Designing a minibinder for a TonB C-terminal domain

The target is a TonB C-terminal domain-containing protein from Bacteroidaceae, and the sequence used may be a single domain of it. Its binding site combines an exposed β-strand edge, neighboring hydrophobic surfaces and several polar or positively charged side chains.

Target sequence: MPEFPGGMPALMEFIRKNLRHDKAEKKERVIIQIVVDKKGNATNPVVLRSTNPALDEEALRIVSLMPKWKPGRQAGKNRNVKFVFPVAFEPSVRNTN

Starting minibinder, 63 residues: MKINLPVKVAVEDQPEFQRKFVEWLEKNPDKEAAIFIVIDGKEAFLPTETEEDLIELYDFLNQ

Modelled complex:
Amino acid sequence: MPEFPGGMPALMEFIRKNLRHDKAEKKERVIIQIVVDKKGNATNPVVLRSTNPALDEEALRIVSLMPKWKPGRQAGKNRNVKFVFPVAFEPSVRNTN
Amino acid sequence: MKINLPVKVAVEDQPEFQRKFVEWLEKNPDKEAAIFIVIDGKEAFLPTETEEDLIELYDFLNQ
Repeated sequence: MPEFPGGMPALMEFIRKNLRHDKAEKKERVIIQIVVDKKGNATNPVVLRSTNPALDEEALRIVSLMPKWKPGRQAGKNRNVKFVFPVAFEPSVRNTN
Repeated sequence: MKINLPVKVAVEDQPEFQRKFVEWLEKNPDKEAAIFIVIDGKEAFLPTETEEDLIELYDFLNQ
């Protein structure tokens, strides 16, 4: 299994810290596919599901910021591994009420 | 924060397996989960946040 530096908790923190929510008008998710290749690079990002195309570019942008992963290993070999995950957006909070 | 358990799952049809996972995410908007699918292989891995969510996802994917 490929490993983001620091594991899944670090990946979740990376997404939380880097994701910009300014175009989100409600709670929405963009479901992303990437390939963690044999060298550990996050490549071939693809949006699999989106209800708001304005969020797609931002979801793909954070993929471009990913550090090199530890590549997935199987039977003593590095493997290309598809990773499918949601990017969750939260709306801006208004305090004018 | 949460326990991440990388559970291995056998996969016969990767496009269908991926589609079922995406469907599960859409039906469960308050849950976070991800999968790793070994390209050119028959295995996937489920690094989910909680043991409860892991069980629900595992059961859904193996239906």

The binder's second strand and the following loop form backbone hydrogen bonds with target Asn80, Lys82 and Val84, while its first helix lies across target Ile31, Arg49 and Val84. Every structure and every effect on binding described here is predicted by computation, with nothing measured. Each mutant is made from, and compared with, the best design so far, called the reference.

1. What happens when binder Leu25 is changed to Tyr and Asn28 to His?

Result: The modelled interface deteriorates sharply, and the starting design remains the reference. Leu25 rests against target Arg29, Ile31 and Pro86, while Asn28 only grazes Arg29. The mutant cannot be placed reliably on the target, so there are no new contacts to show which edit does the damage.

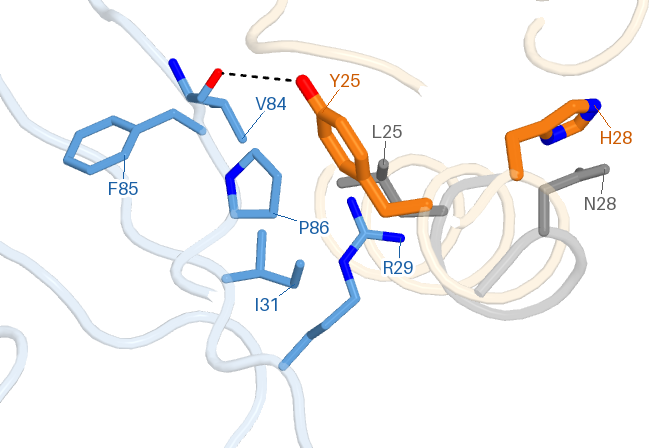
Binder Leu25 to Tyr and Asn28 to His near target Arg29, Ile31 and Pro86, with old side chains gray, new ones orange and target residues blue. Each close-up shows one of several predicted models, with close polar atoms joined by dashes; the text counts only contacts that most of the models share.

2. How does the edit Ile35 to Val, in the binder's second strand, affect binding?

Result: Predicted affinity is about the same, and the edit is not kept. Both residues form a backbone hydrogen bond with target Val84 and pack against it. Valine is one carbon smaller but similarly branched, which seems enough to do the same job.

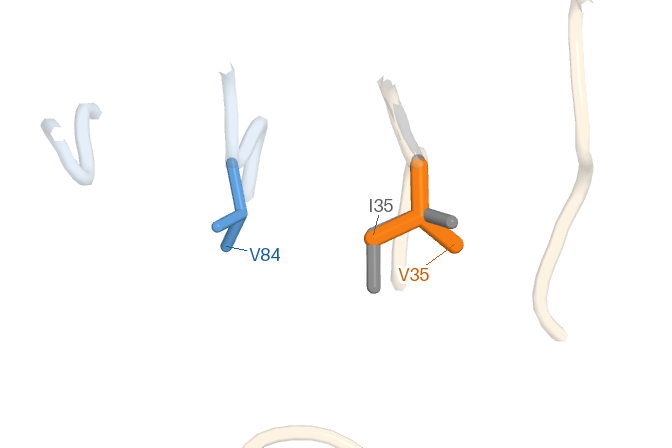
Binder Ile35 to Val beside target Val84.

3. What follows from changing binder Pro6, Val22 and Leu25 all to Tyr?

Result: Predicted binding is weaker, so the reference stands. Tyr6 and Tyr25 preserve their predecessors' contacts. In the helix, Tyr22 still meets target Ile31 and Arg49 and now reaches Leu48, hydrogen bonding to its backbone. However, binder Gln18 loses its packing against target Leu48 and Val84, as does binder Ile37 against target Lys82. The added bulk may disturb the fit nearby.

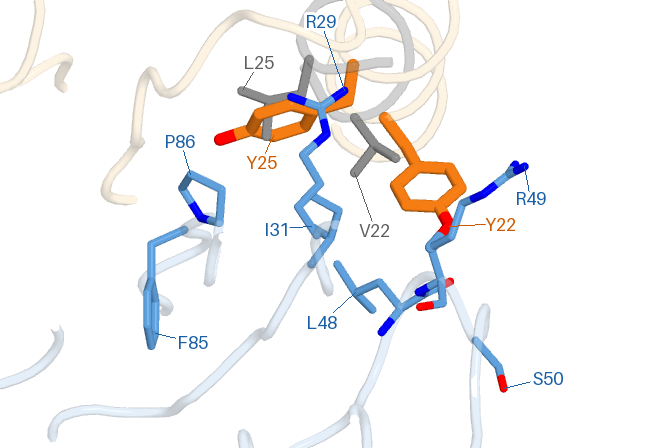
Binder Leu25 to Tyr and Val22 to Tyr, with target Arg29, Ile31, Leu48, Arg49 and Pro86.

4. What is the effect of Glu43 to Asp in the binder's third strand?

Result: This edit is expected to reduce affinity and is dropped. Aspartate retains the negative charge and the hydrogen bond to target Gln74, but binder Pro6, Gln18 and Leu25 lose packing with target Met1, Leu48 and Arg29, respectively. Making the same bond with a shorter side chain may require the binder to shift.

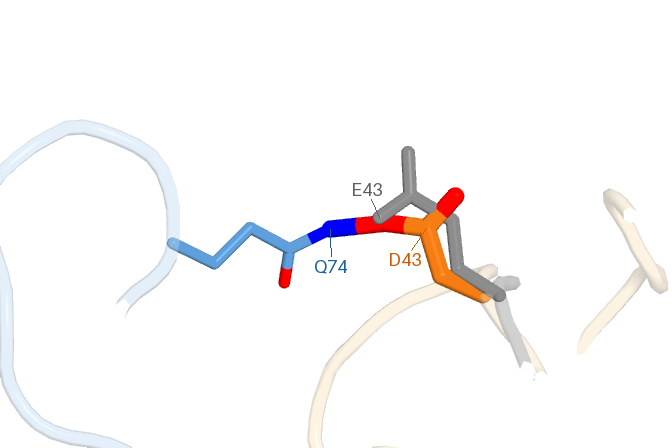
Binder Glu43 to Asp beside target Gln74.

5. How does the binder fare with Asn4 to Ile in its first strand and Ala34 to Phe in its second?

Result: The modelled interface improves, and this mutant becomes the reference. Asn4 has no consistent partner, whereas Ile4 lies against target Met1. Phe34 keeps alanine's contacts with target Phe83 and Phe85 and extends to Met8. Burying more hydrophobic surface plausibly outweighs some lost packing at binder Pro6, Gln18 and Ile37, though neither edit can be credited alone.

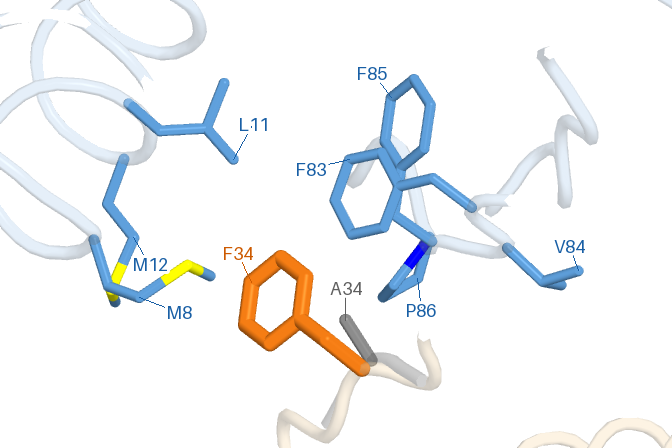
Binder Ala34 to Phe among target Met8, Leu11, Met12, Phe83 and Phe85.

6. What does changing binder Ile35 to Leu, its isomer, do?

Result: Predicted affinity is much higher, and Leu35 joins the reference. The backbone hydrogen bond with target Val84 persists, although packing against that residue disappears, and binder Phe34 gains a contact with target Leu11. Moving the side chain's branch point may help the strand settle, but the contacts do not explain so large an effect.

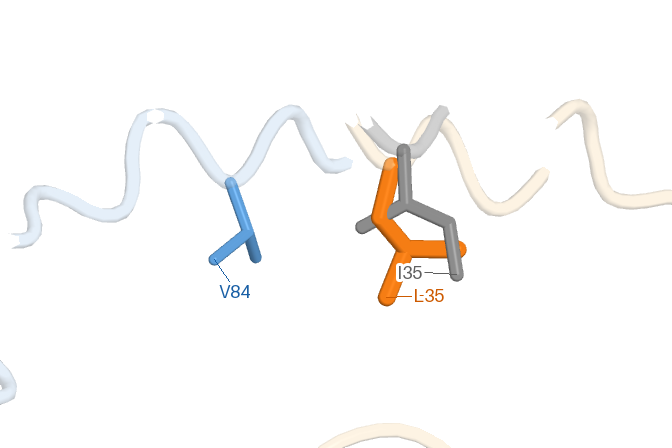
Binder Ile35 to Leu next to target Val84.

7. Further along the same binder strand, what comes of Val38 to Gln?

Result: There is a predicted loss, and the reference keeps valine. Val38 leans on target Arg79, while Gln38 in this mutant merely brushes target Arg73, Gln74, Asn80 and Val81. The hydrogen bond from the backbone of binder Ile39 to target Arg79 also disappears. Here glutamine appears to surrender useful contacts without finding a firm partner.

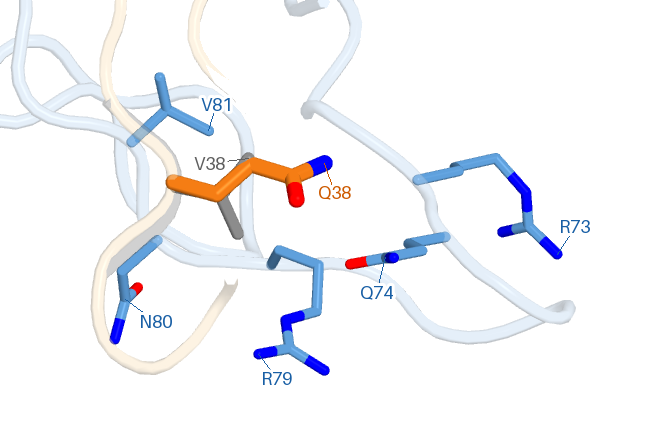
Binder Val38 to Gln, with target Arg73, Gln74, Arg79, Asn80 and Val81.

8. How does the interface respond to Val22 to Met in the binder's first helix?

Result: Predicted affinity is lower, so Val22 stays. Methionine still touches target Ile31 but trades Arg49 for Leu48, and binder Gln18 stops packing against target Val84. The Tyr22 mutant loses that Gln18 contact too, suggesting that larger residues here alter how the helix sits.

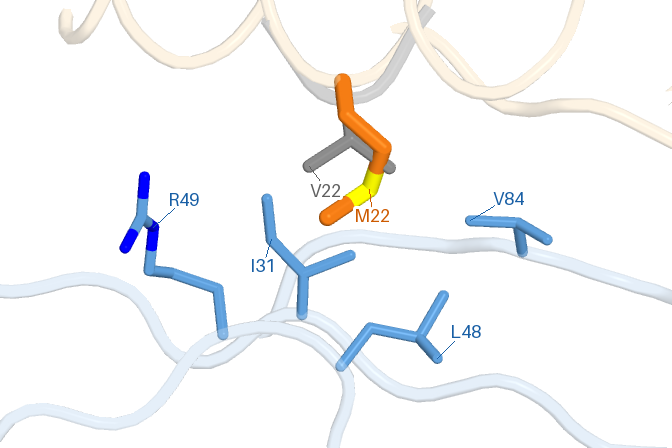
Binder Val22 to Met near target Ile31, Leu48, Arg49 and Val84.

9. What if the binder combines Phe34 to Leu, Phe36 to Trp and Glu49 to Ile?

Result: The predicted loss is large, and all three edits are discarded. In the current reference, Phe34 reaches target Met8, Leu11, Met12, Phe83, Phe85 and Pro86; leucine retains only Met8, Phe83 and Phe85. Trp36 loses target Met8, and loop residue Ile49 gives up glutamate's faint contact with target Met12. Poorer coverage of the hydrophobic patch is a likely cause, although the edits are not separated.

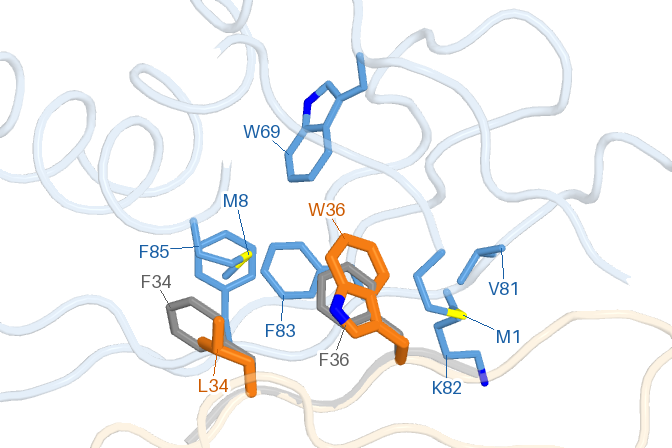
Binder Phe36 to Trp and Phe34 to Leu, with target Met1, Met8, Trp69, Phe83 and Phe85.

10. What do the binder edits Val22 to Asp, Phe36 to His and Ile37 to Thr do together?

Result: Predicted binding is far weaker, leaving the reference unchanged. Val22 covers target Ile31 and Arg49, Phe36 nestles among target residues including Met1, Trp69 and Phe83, and Ile37 pairs with the backbone of target Lys82. No dependable bound arrangement emerges for the mutant. All three replacements are more polar, so the cost of burying them may contribute.

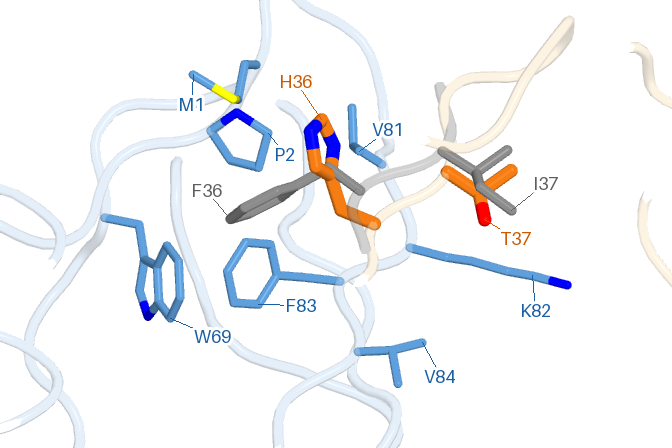
Binder Phe36 to His and Ile37 to Thr near target Met1, Trp69, Lys82 and Phe83.

11. How does a mutant with binder Ile4 to Met, Ile37 to Lys and Glu43 to Phe compare?

Result: The modelled interface deteriorates greatly, and no edit is retained. Met4 and Phe43 lose their predecessors' contacts with target Met1 and Gln74, respectively. Lys37 maintains the backbone pairing but brings a positive charge close to target Lys82. Both repulsion and lost packing could be responsible.

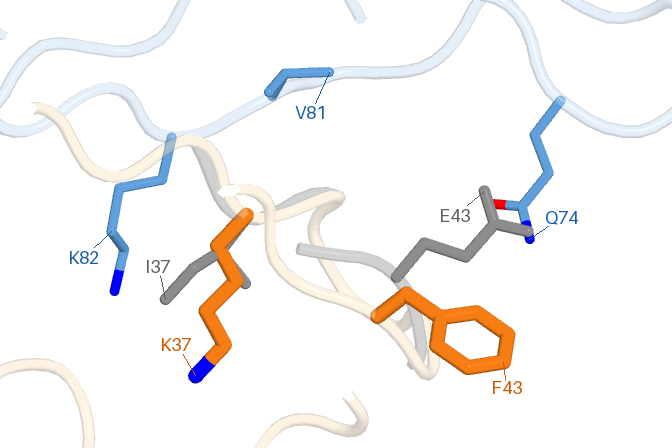
Binder Ile37 to Lys and Glu43 to Phe, with target Gln74, Val81 and Lys82.

12. What is the outcome of Pro15 to Asp in the binder's first helix?

Result: The edit is expected to reduce affinity, so proline remains. Pro15 has no lasting target contact, and Asp15 only skims target Lys82 despite their opposite charges. Binder Ile3 gains target Met8 and Met12, while binder Met1, Ile4 and Phe34 lose contacts. The effect may be indirect, arising from removal of proline's rigidity.

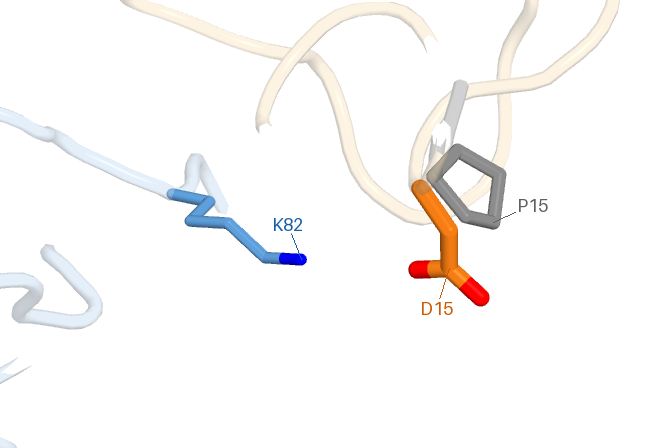
Binder Pro15 to Asp near target Lys82.

13. What happens with binder Lys2 to Phe, Val38 to Gln and Pro47 to Ile?

Result: Predicted binding is stronger, and all three edits enter the reference. Unlike the unengaged Lys2, Phe2 lies against target Met8, Pro9 and Met12. In the third strand, Ile47 adds target Met1 to proline's contact with Met8. Gln38 now hydrogen bonds to target Gln74 while keeping valine's packing against Arg79. Binder Met1, Phe34 and Phe36 give up some packing. Since Gln38 alone brings a predicted loss, the new hydrophobic residues probably either compensate for it or help position it.

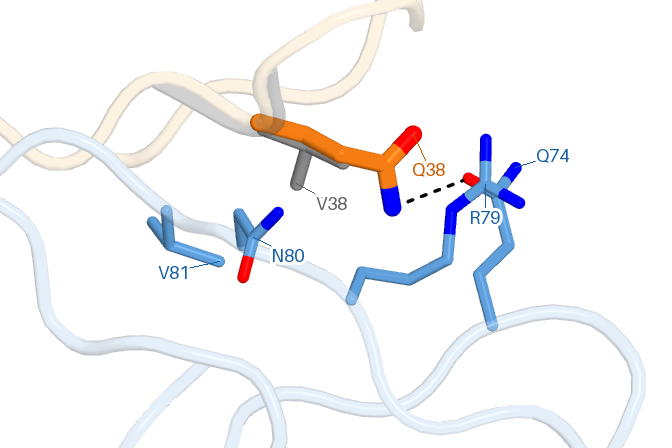
Binder Val38 to Gln among target Gln74, Arg79, Asn80 and Val81.

14. Where do Pro6 to Lys, Glu32 to Ile and Ile47 to Val leave the binder?

Result: Predicted affinity is essentially unchanged, and the reference is retained. Neither Pro6 nor Lys6 steadily engages the target. Loop residue Ile32 packs against target Met12, which glutamate hardly reaches, while the shorter Val47 nearly lets go of target Met1 and Met8. These changes may cancel.

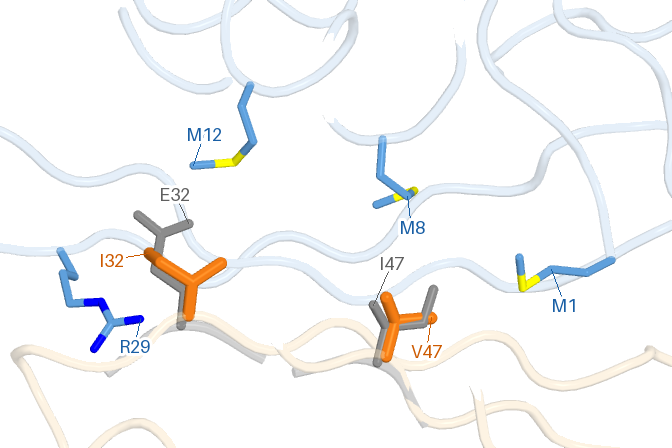
Binder Ile47 to Val and Glu32 to Ile, with target Met1, Met8, Met12 and Arg29.

15. What results from pairing binder Phe2 to His with Leu35 to Glu?

Result: Predicted affinity is lower, and neither edit is adopted. His2 keeps target Met8 but loses Pro9 and Met12, consistent with a smaller, more polar ring suiting that surface less well. Glu35 preserves the backbone bond with target Val84, while binder Glu43 loses its hydrogen bond to target Gln74. Either edit could contribute.

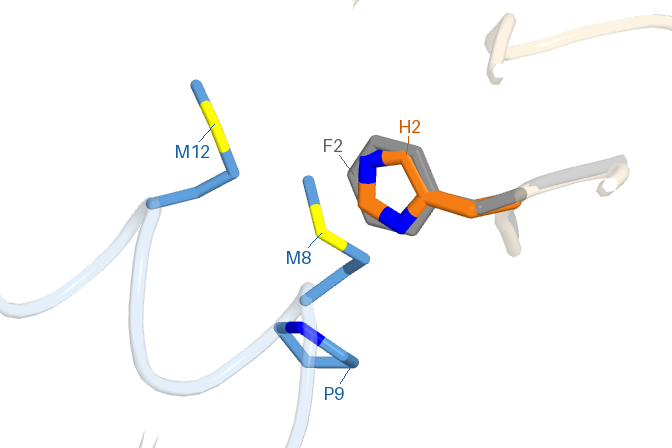
Binder Phe2 to His beside target Met8, Pro9 and Met12.

16. How do the binder edits Phe21 to Arg, Phe34 to Tyr and Asp40 to Glu affect the complex?

Result: They bring a large predicted loss and are not carried forward. In the reference, Phe21 presses on target Val84, Phe34 occupies the hydrophobic patch, and the Asp40 backbone hydrogen bonds to target Arg79. Adding a charge and a hydroxyl at nonpolar contacts may be costly, but the mutant's placement is too uncertain to identify a cause.

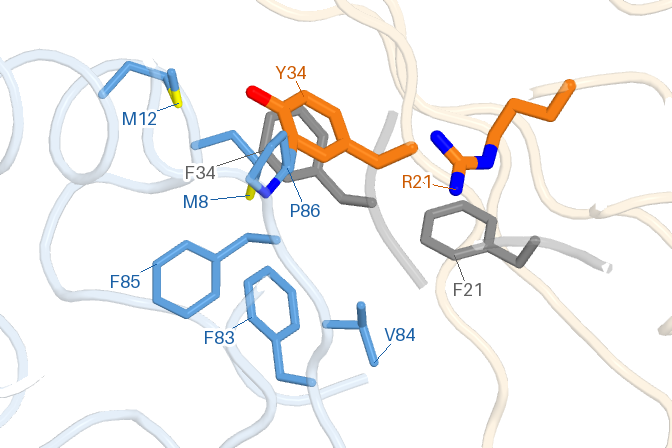
Binder Phe34 to Tyr and Phe21 to Arg near target Met8, Met12, Phe83, Val84 and Phe85.

The best design overall is mutant 13, which carries Lys2 to Phe, Asn4 to Ile, Ala34 to Phe, Ile35 to Leu, Val38 to Gln and Pro47 to Ile. Its predicted binding is much stronger than the starting design's, and its interface is modelled with confidence.

Final sequence: MFIILPVKVAVEDQPEFQRKFVEWLEKNPDKEAFLFIQIDGKEAFLITETEEDLIELYDFLNQ

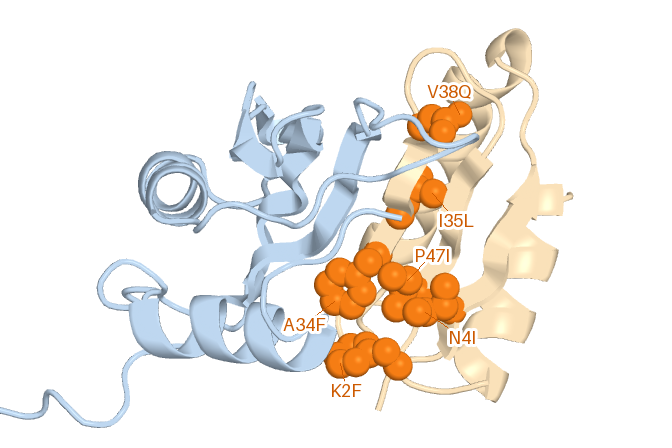
The final complex, with the target pale blue, the binder pale orange and side chains that differ from the start as orange spheres.

The predictions favor a binder that extends the target's sheet, pairing the backbones of binder positions 35, 37 and 39 with target Val84, Lys82 and Asn80. Leucine at binder position 35 is the only edit to give a predicted gain in isolation. Beside it, phenylalanines are favored at 34, facing target Met8, Met12, Phe83 and Phe85, and at 36, facing target Met1, Trp69 and Phe83. Hydrophobic binder residues Phe2, Ile4, Phe45 and Ile47 cover more of the target's methionine-rich surface, though their individual contributions are unresolved.

On the binder's helix, the predictions favor keeping nonpolar Phe21, Leu25 and a compact Val22. Polar contacts border this packing: binder Gln18 with target Gln33 and Lys82, binder Glu26 with target Arg49, and binder Gln38 and Glu43 with target Gln74. Gln38 is favored only alongside Phe2 and Ile47.

Single edits to the binder argue against Met22, Asp15 and Asp43. Combined edits suggest, less directly, avoiding polar replacements for its interface phenylalanines, tyrosines crowded onto its helix and a positive charge next to target Lys82.